User: The target is a bacterial DSBA-like thioredoxin domain-containing protein.

Target sequence: MTTEGKTSKVKPQLRLTLFTDYICPFCYIGDLRLQQLRQEYDVLVNFRFIEIHPETPVQGTTVDTLNYSDEKWQDMMDGLMEKAEEEGVELAPVHQLANSHQALLLAEAVKKEGREIFYRLNQTLYEEYFVAGRNIGDVEVLKNIAEASGASDEVVNRAWTDPEVEYTLKMNMQMAVKAGVTGTPTFFIGQQHLTGAVSLTSLQQAAEITVS

Starting nanobody sequence: QVQLQESGGGLVQAGGSLRLSCTTSGFDSNVIYESWFRQAPGEEREFVGEIFAGTDITRYADSVKGRFTISRDNAKNTFYLQMNSLKTEDTAVYYCARLVPIVRGFLLKYQYDPWGQGTQVTVSS

Co-folded model of the target and the binder:
Amino acid sequence: MTTEGKTSKVKPQLRLTLFTDYICPFCYIGDLRLQQLRQEYDVLVNFRFIEIHPETPVQGTTVDTLNYSDEKWQDMMDGLMEKAEEEGVELAPVHQLANSHQALLLAEAVKKEGREIFYRLNQTLYEEYFVAGRNIGDVEVLKNIAEASGASDEVVNRAWTDPEVEYTLKMNMQMAVKAGVTGTPTFFIGQQHLTGAVSLTSLQQAAEITVS
Amino acid sequence: QVQLQESGGGLVQAGGSLRLSCTTSGFDSNVIYESWFRQAPGEEREFVGEIFAGTDITRYADSVKGRFTISRDNAKNTFYLQMNSLKTEDTAVYYCARLVPIVRGFLLKYQYDPWGQGTQVTVSS
């Protein structure tokens, strides 16, 4: 017996792997587009955190250290702002680069708290960094983010003291090398890999191929 | 600037053993792999094996699996190639190298840099 006025459709499950770093603004765009993809699919993401700028001082640095010409940088930022506008997000100006090491360890550890808490942490990390302009390399900022997301003090403490969390980041980088990852974000959806802040349409096409 | 120095090459009879060392004269925490390559006269440089930095995870070319072992001594900033059951086709100049990420913005490229100067290994029949 169907319920009156309701069509019930179970969303197809879509499993994907994402190589990502919180200091990458294109990773934020990719995350926003995955949120839209969840309206059509039950998306299960294997987050493979990699630290793309481990040389960044603990206090952070300027984007000049990314080693682009001023012209190339401006072209990239123009494209980024267009993509953010498509997603309904207004980014703070990208002038600073945080050290992401502690944020990546925190996110990795918080996976143990379950998907609800992890997704709140993941979203809050991006928002605090790219929208609010806070330094996610600052441990006190990270503790506040974790508390706001509902992560336990025990898991937060373990993020930065348990060597297994650090080992996981190292293994993610090894997997990135073996898989030929050439930048962040990189999506592996079925047998397809997509590099960069790809369009929602590209994600939808890859998902359709994978689940059909 | 980081430099690599090989040592331990020489002449050895087939079936014998030799241990090569690669000493790092600098400090760099960005290394992904510490690797050994070799080059016979008139041939292209060939991968031999590598160790994932900060771990004990290793991999080897098929031609040397089971005969060669890579290890590391962190206190000495040195990694090793232990070569057992040597064959005449193992004769080559052996180089150590590091795989490092080269990052531009949010793009990654993996490159071996630096390279050692090489050490000759000669296996006589």

Advisor: All structures and effects on binding here are predictions, not measurements, and may be mistaken.

User: With each chain numbered sequentially, the first trial is L107V in the binder's CDR3. What happens?

Advisor: The swap is predicted to be neutral, and the starting design remains the running best. Leucine only grazes target T182 and G183, and valine does the same, so there is probably little packing to lose by shortening this side chain.

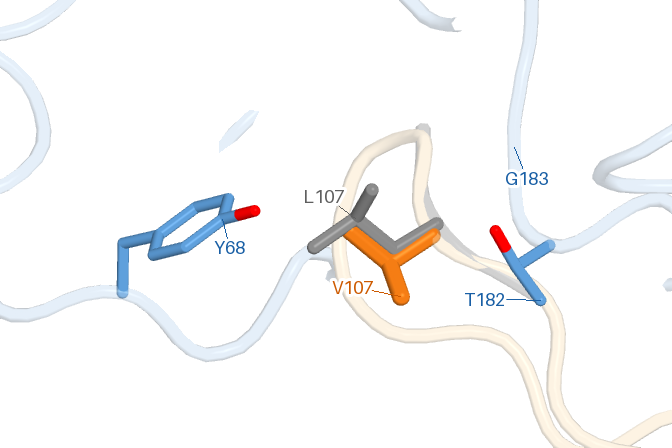
L107V beside target Y68, T182 and G183, with the old side chain in gray, the new one in orange and target residues in blue. The close-ups each come from a single predicted structure, whose polar contacts are dashed; a bond that most other predictions lack is treated as absent in the text.

User: What about F52Q, in CDR2?

Advisor: The modelled interface deteriorates sharply, so phenylalanine stays. Binder F52 rests against K170, M171 and Q174 on a target helix. With glutamine there is no reliable pose from which to read new contacts. A polar amide may be a poor match for a surface formed by methionine and the carbon stretches of its neighbours' side chains.

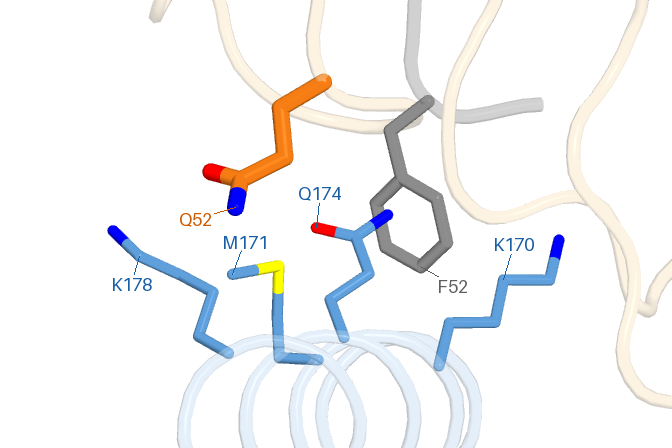
F52Q with target K170, M171, Q174 and K178.

User: How does G105M in CDR3 fare?

Advisor: It is predicted to be strongly deleterious and is dropped. The backbone of binder G105 hydrogen-bonds to target H53 and to the backbone of target L66, whereas the methionine variant cannot be placed with confidence. Glycine takes little room and allows backbone angles that other residues disfavor, and either property could matter here.

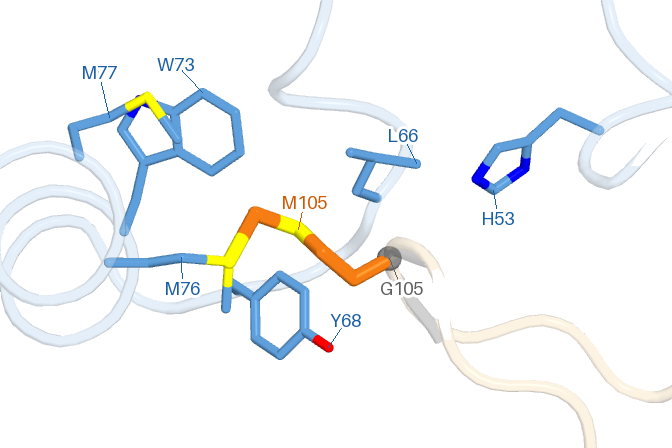
G105M with target H53, L66, Y68, W73, M76 and M77.

User: And G105V at the same position?

Advisor: Again the modelled interface deteriorates badly, and glycine is retained. No trustworthy pose shows what becomes of the bonds to target H53 and L66. Since a short, branched side chain fares poorly just as a long, flexible one does, the loop may have little tolerance for any side chain here.

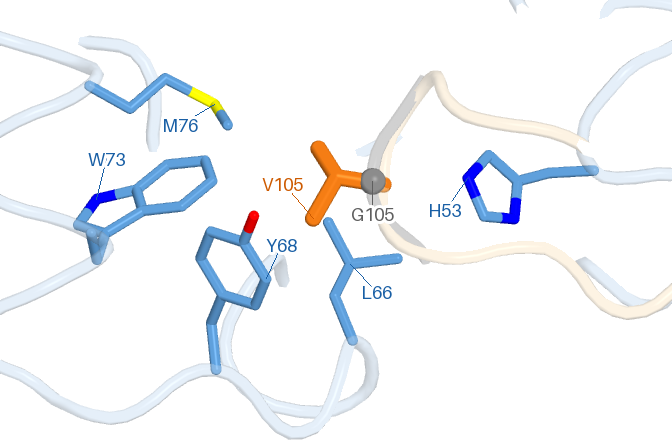
G105V with target H53, L66, Y68, W73 and M76.

User: Back in CDR2, what does F52D do?

Advisor: This swap is predicted to be deleterious, leaving the running best unchanged. Aspartate forms a salt bridge with target K178 but gives up the ring's packing on K170, M171 and Q174. Elsewhere, binder F106 loses contact with target I23, and binder L108 with target I52. The new charge pair apparently cannot repay the lost packing.

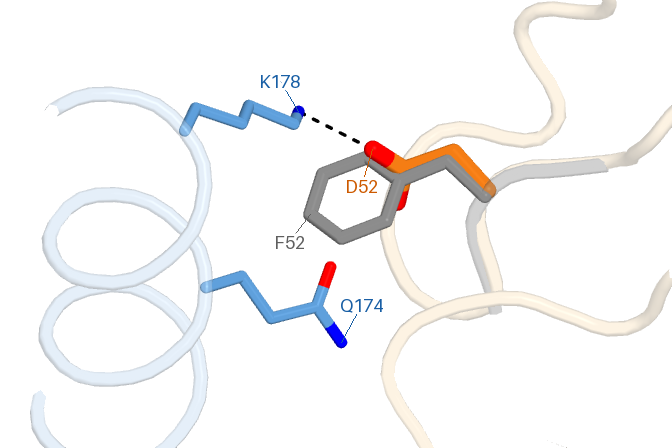
F52D with target Q174 and K178, the old binder overlaid on the new pose.

User: What is the effect of R104N in CDR3?

Advisor: The modelled interface holds about steady, and the swap is not adopted. Binder R104 lies against target Y68 and hydrogen-bonds to it through its own backbone, while asparagine only brushes target L66 and Y68. The contacts alone do not explain why this loss costs so little.

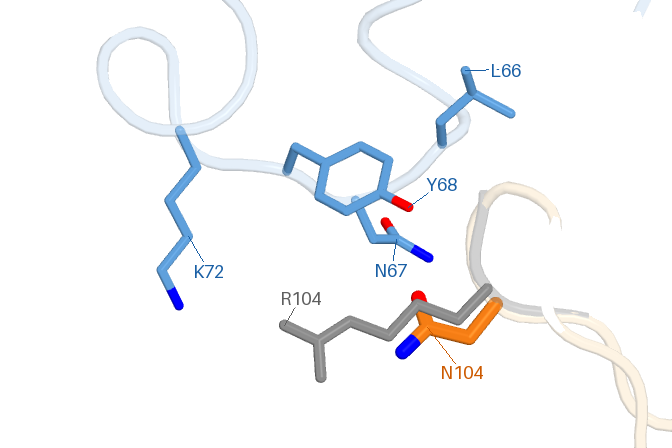
R104N with target L66, N67, Y68 and K72.

User: Further along CDR3, how about Y110S?

Advisor: A strongly deleterious effect is predicted, so tyrosine stays. Binder Y110 packs against target V177 and hydrogen-bonds to the backbone of target V181. The serine variant yields no dependable pose. Serine still has a hydroxyl, but it probably lacks both the reach for that bond and the surface for that packing.

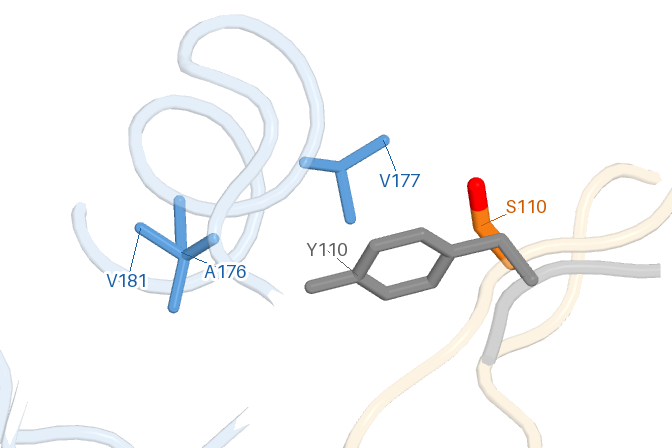
Y110S with target A176, V177 and V181.

User: And if the swap is Y110T?

Advisor: The modelled interface deteriorates, and the running best keeps Y110. Threonine still contacts target V177, perhaps helped by the methyl group that serine lacks. However, the bond to the target's V181 backbone disappears, and binder L108 loses its packing on target I52. This suggests that tyrosine's length matters along with its nonpolar surface.

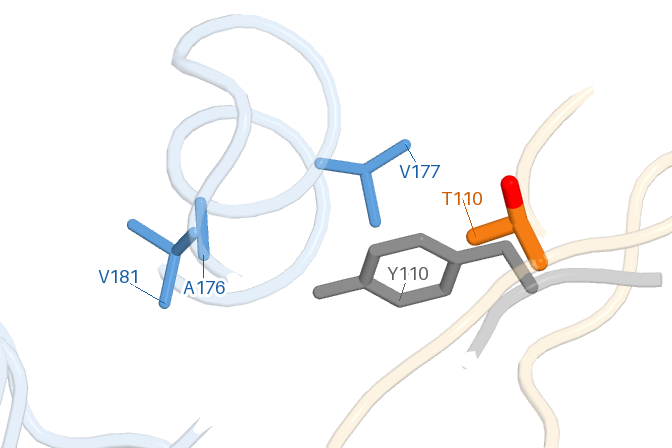
Y110T with target A176, V177 and V181.

User: What happens with R104W and F106L together in CDR3?

Advisor: The pair is predicted to be highly deleterious, and neither swap is kept. In the running best, R104 contacts target Y68, while F106 nestles among target I23, C24, P25, F26, I52 and L66 and makes a backbone-to-backbone hydrogen bond with T184. The double variant has no reliable placement. Leucine might underfill that largely hydrophobic site, or tryptophan might crowd the loop, but this trial cannot separate the two.

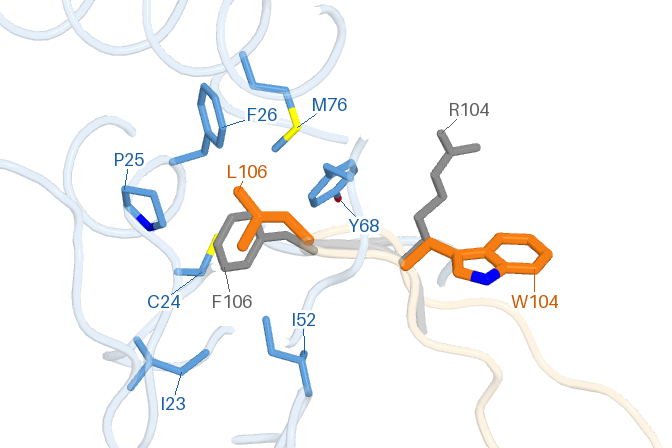
F106L and R104W with target I23, C24, P25, F26, I52, Y68 and M76.

User: Moving to CDR1, what does N30I do?

Advisor: It comes out neutral in the predictions, so N30 remains. Asparagine makes only glancing contact with target P54, and isoleucine packs against it. A nonpolar side chain is a reasonable partner for a proline ring, but this added contact brings no clear overall gain.

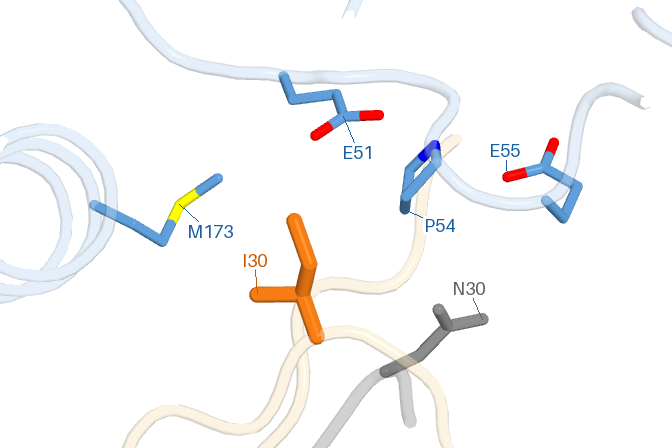
N30I with target E51, P54, E55 and M173.

User: How does V103L in CDR3 turn out?

Advisor: The modelled interface deteriorates severely, and valine is kept. Binder V103 sits against target I52 and H53, while the leucine variant cannot be positioned with any certainty. Both residues are hydrophobic, so shape is the likelier cause: leucine is longer and branches farther from the backbone, which may not fit this spot.

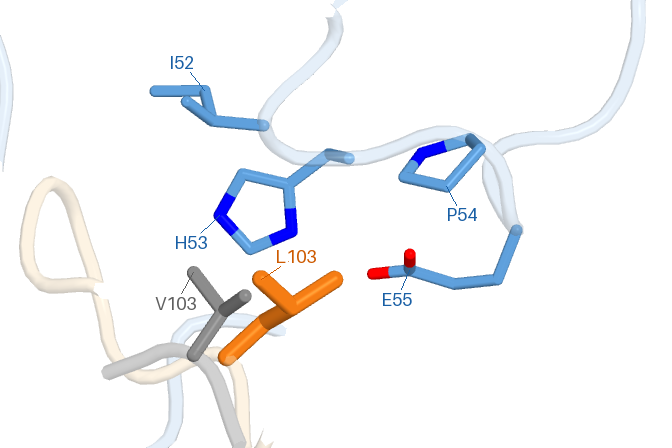
V103L with target I52, H53, P54 and E55.

User: What about F52L in CDR2?

Advisor: The modelled interface improves, and this design becomes the running best. Leucine preserves the packing on target K170, M171 and Q174, and new contacts appear elsewhere. Binder Y33 hydrogen-bonds to target Q174, binder T55 meets target K170, and binder L99 meets target V177.

Taken with the glutamine and aspartate trials, this suggests that the position needs a hydrophobic side chain but no aromatic ring. The smaller leucine may let neighbouring residues settle closer to the helix.

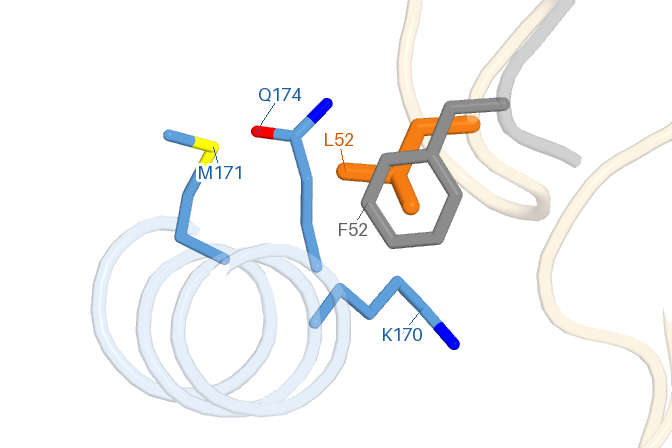
F52L with target K170, M171 and Q174.

User: On that background, what comes of I57V in CDR2 plus L108F in CDR3?

Advisor: Together they are predicted to be beneficial, and both join the running best. Binder I57 touches target Y167 and M171 at this stage, and the shorter valine keeps only Y167. Binder F108 retains leucine's packing on target I52 and T182 and the backbone bond with T182, then adds target I50, V181 and G183. Binder Y110 also gains a hydrogen bond to the backbone of target A176.

The broader ring plausibly fills the space between these target loops more fully. Neither swap is tried alone, though, so the credit belongs to the pair.

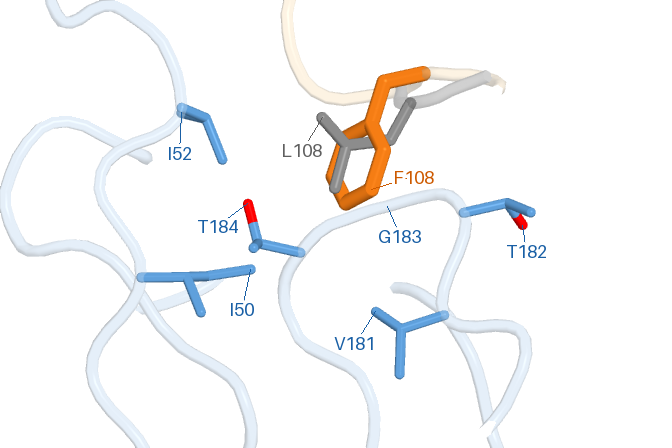
L108F with target I50, I52, V181, T182, G183 and T184.

User: How about Y33W in CDR1 combined with G105Q in CDR3?

Advisor: The modelled interface deteriorates greatly, so both are discarded. Binder W33 packs against target Q174 in place of tyrosine's hydrogen bond. Binder Q105 trades glycine's backbone bond to target H53 for one to Y68, against which it also packs. Nearby, binder F106 gains target M76 but loses L66, binder F108 loses target I52, and binder Y110 loses its bond to target A176.

A disturbed CDR3 would fit the earlier swaps at G105, but Y33W may share the blame.

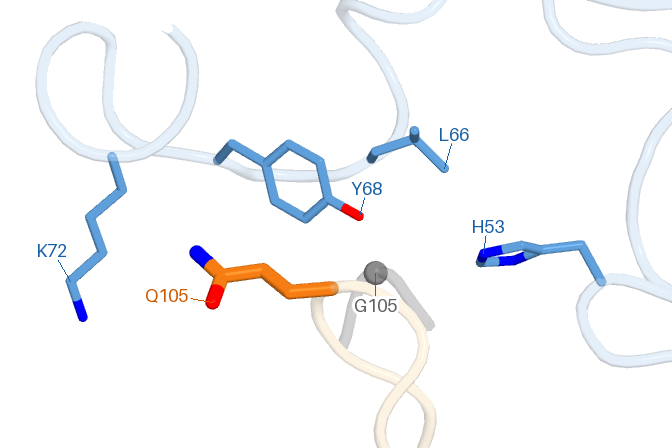
G105Q with target H53, L66, Y68 and K72.

User: What does S29P in CDR1 do?

Advisor: It is predicted to be beneficial and is carried into the running best. Serine only skims target P54 and E55, whereas proline packs against both, and binder N30 gains a hydrogen bond to target E55. Proline's ring offers nonpolar surface and restricts the backbone, which may hold CDR1 in a suitable shape for this target loop.

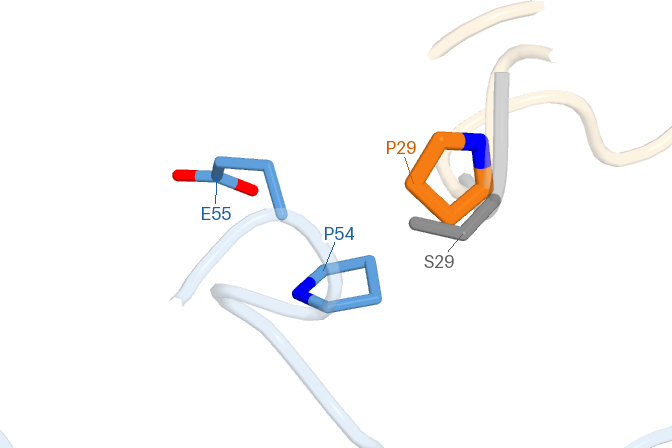
S29P with target P54 and E55.

User: Which design is best overall?

Advisor: It is the one carrying S29P, F52L, I57V and L108F. Its modelled interface improves greatly on the starting design's and is predicted with confidence.

Final sequence: QVQLQESGGGLVQAGGSLRLSCTTSGFDPNVIYESWFRQAPGEEREFVGEILAGTDVTRYADSVKGRFTISRDNAKNTFYLQMNSLKTEDTAVYYCARLVPIVRGFLFKYQYDPWGQGTQVTVSS

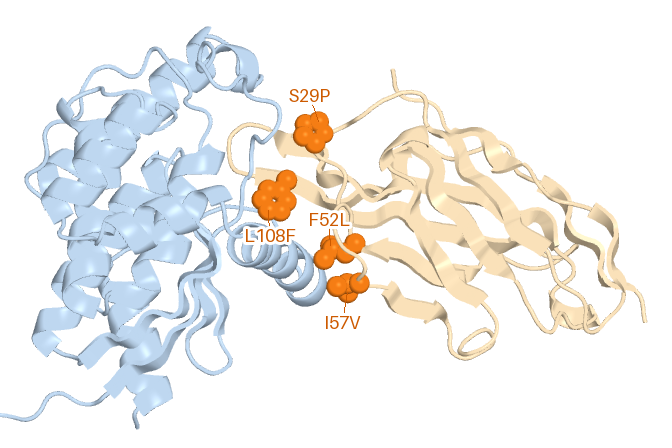
The whole final complex, with the target in pale blue, the binder in pale orange and side chains that differ from the start as orange spheres.

User: What does this target want from a binder?

Advisor: The predictions favor a CDR3 that combines aromatic packing with backbone hydrogen bonds. Binder F106 covers the target patch around I23 to F26 and pairs with T184, while binder F108, introduced together with V57, reaches target I50 and I52 and pairs with T182. Binder Y110 supplies a ring against target V177 and bonds to the backbones of A176 and V181. The loop appears to need glycine at 105 and a compact valine at 103, whereas 104 tolerates asparagine and 107 tolerates valine.

Against the target helix spanning Y167 to V177, the predictions favor a medium-sized hydrophobic residue at binder position 52, supported by I32, T55, V57, L99 and a hydrogen bond from Y33. Against target P54 and E55, they favor binder P29, with N30 bonding alongside it.

They disfavor polar or charged replacements at binder position 52, added bulk at 103 or 105, short side chains at 110, and R104W combined with F106L. An extra contact alone is no guarantee of a predicted gain, and the favored designs add theirs while preserving the central packing.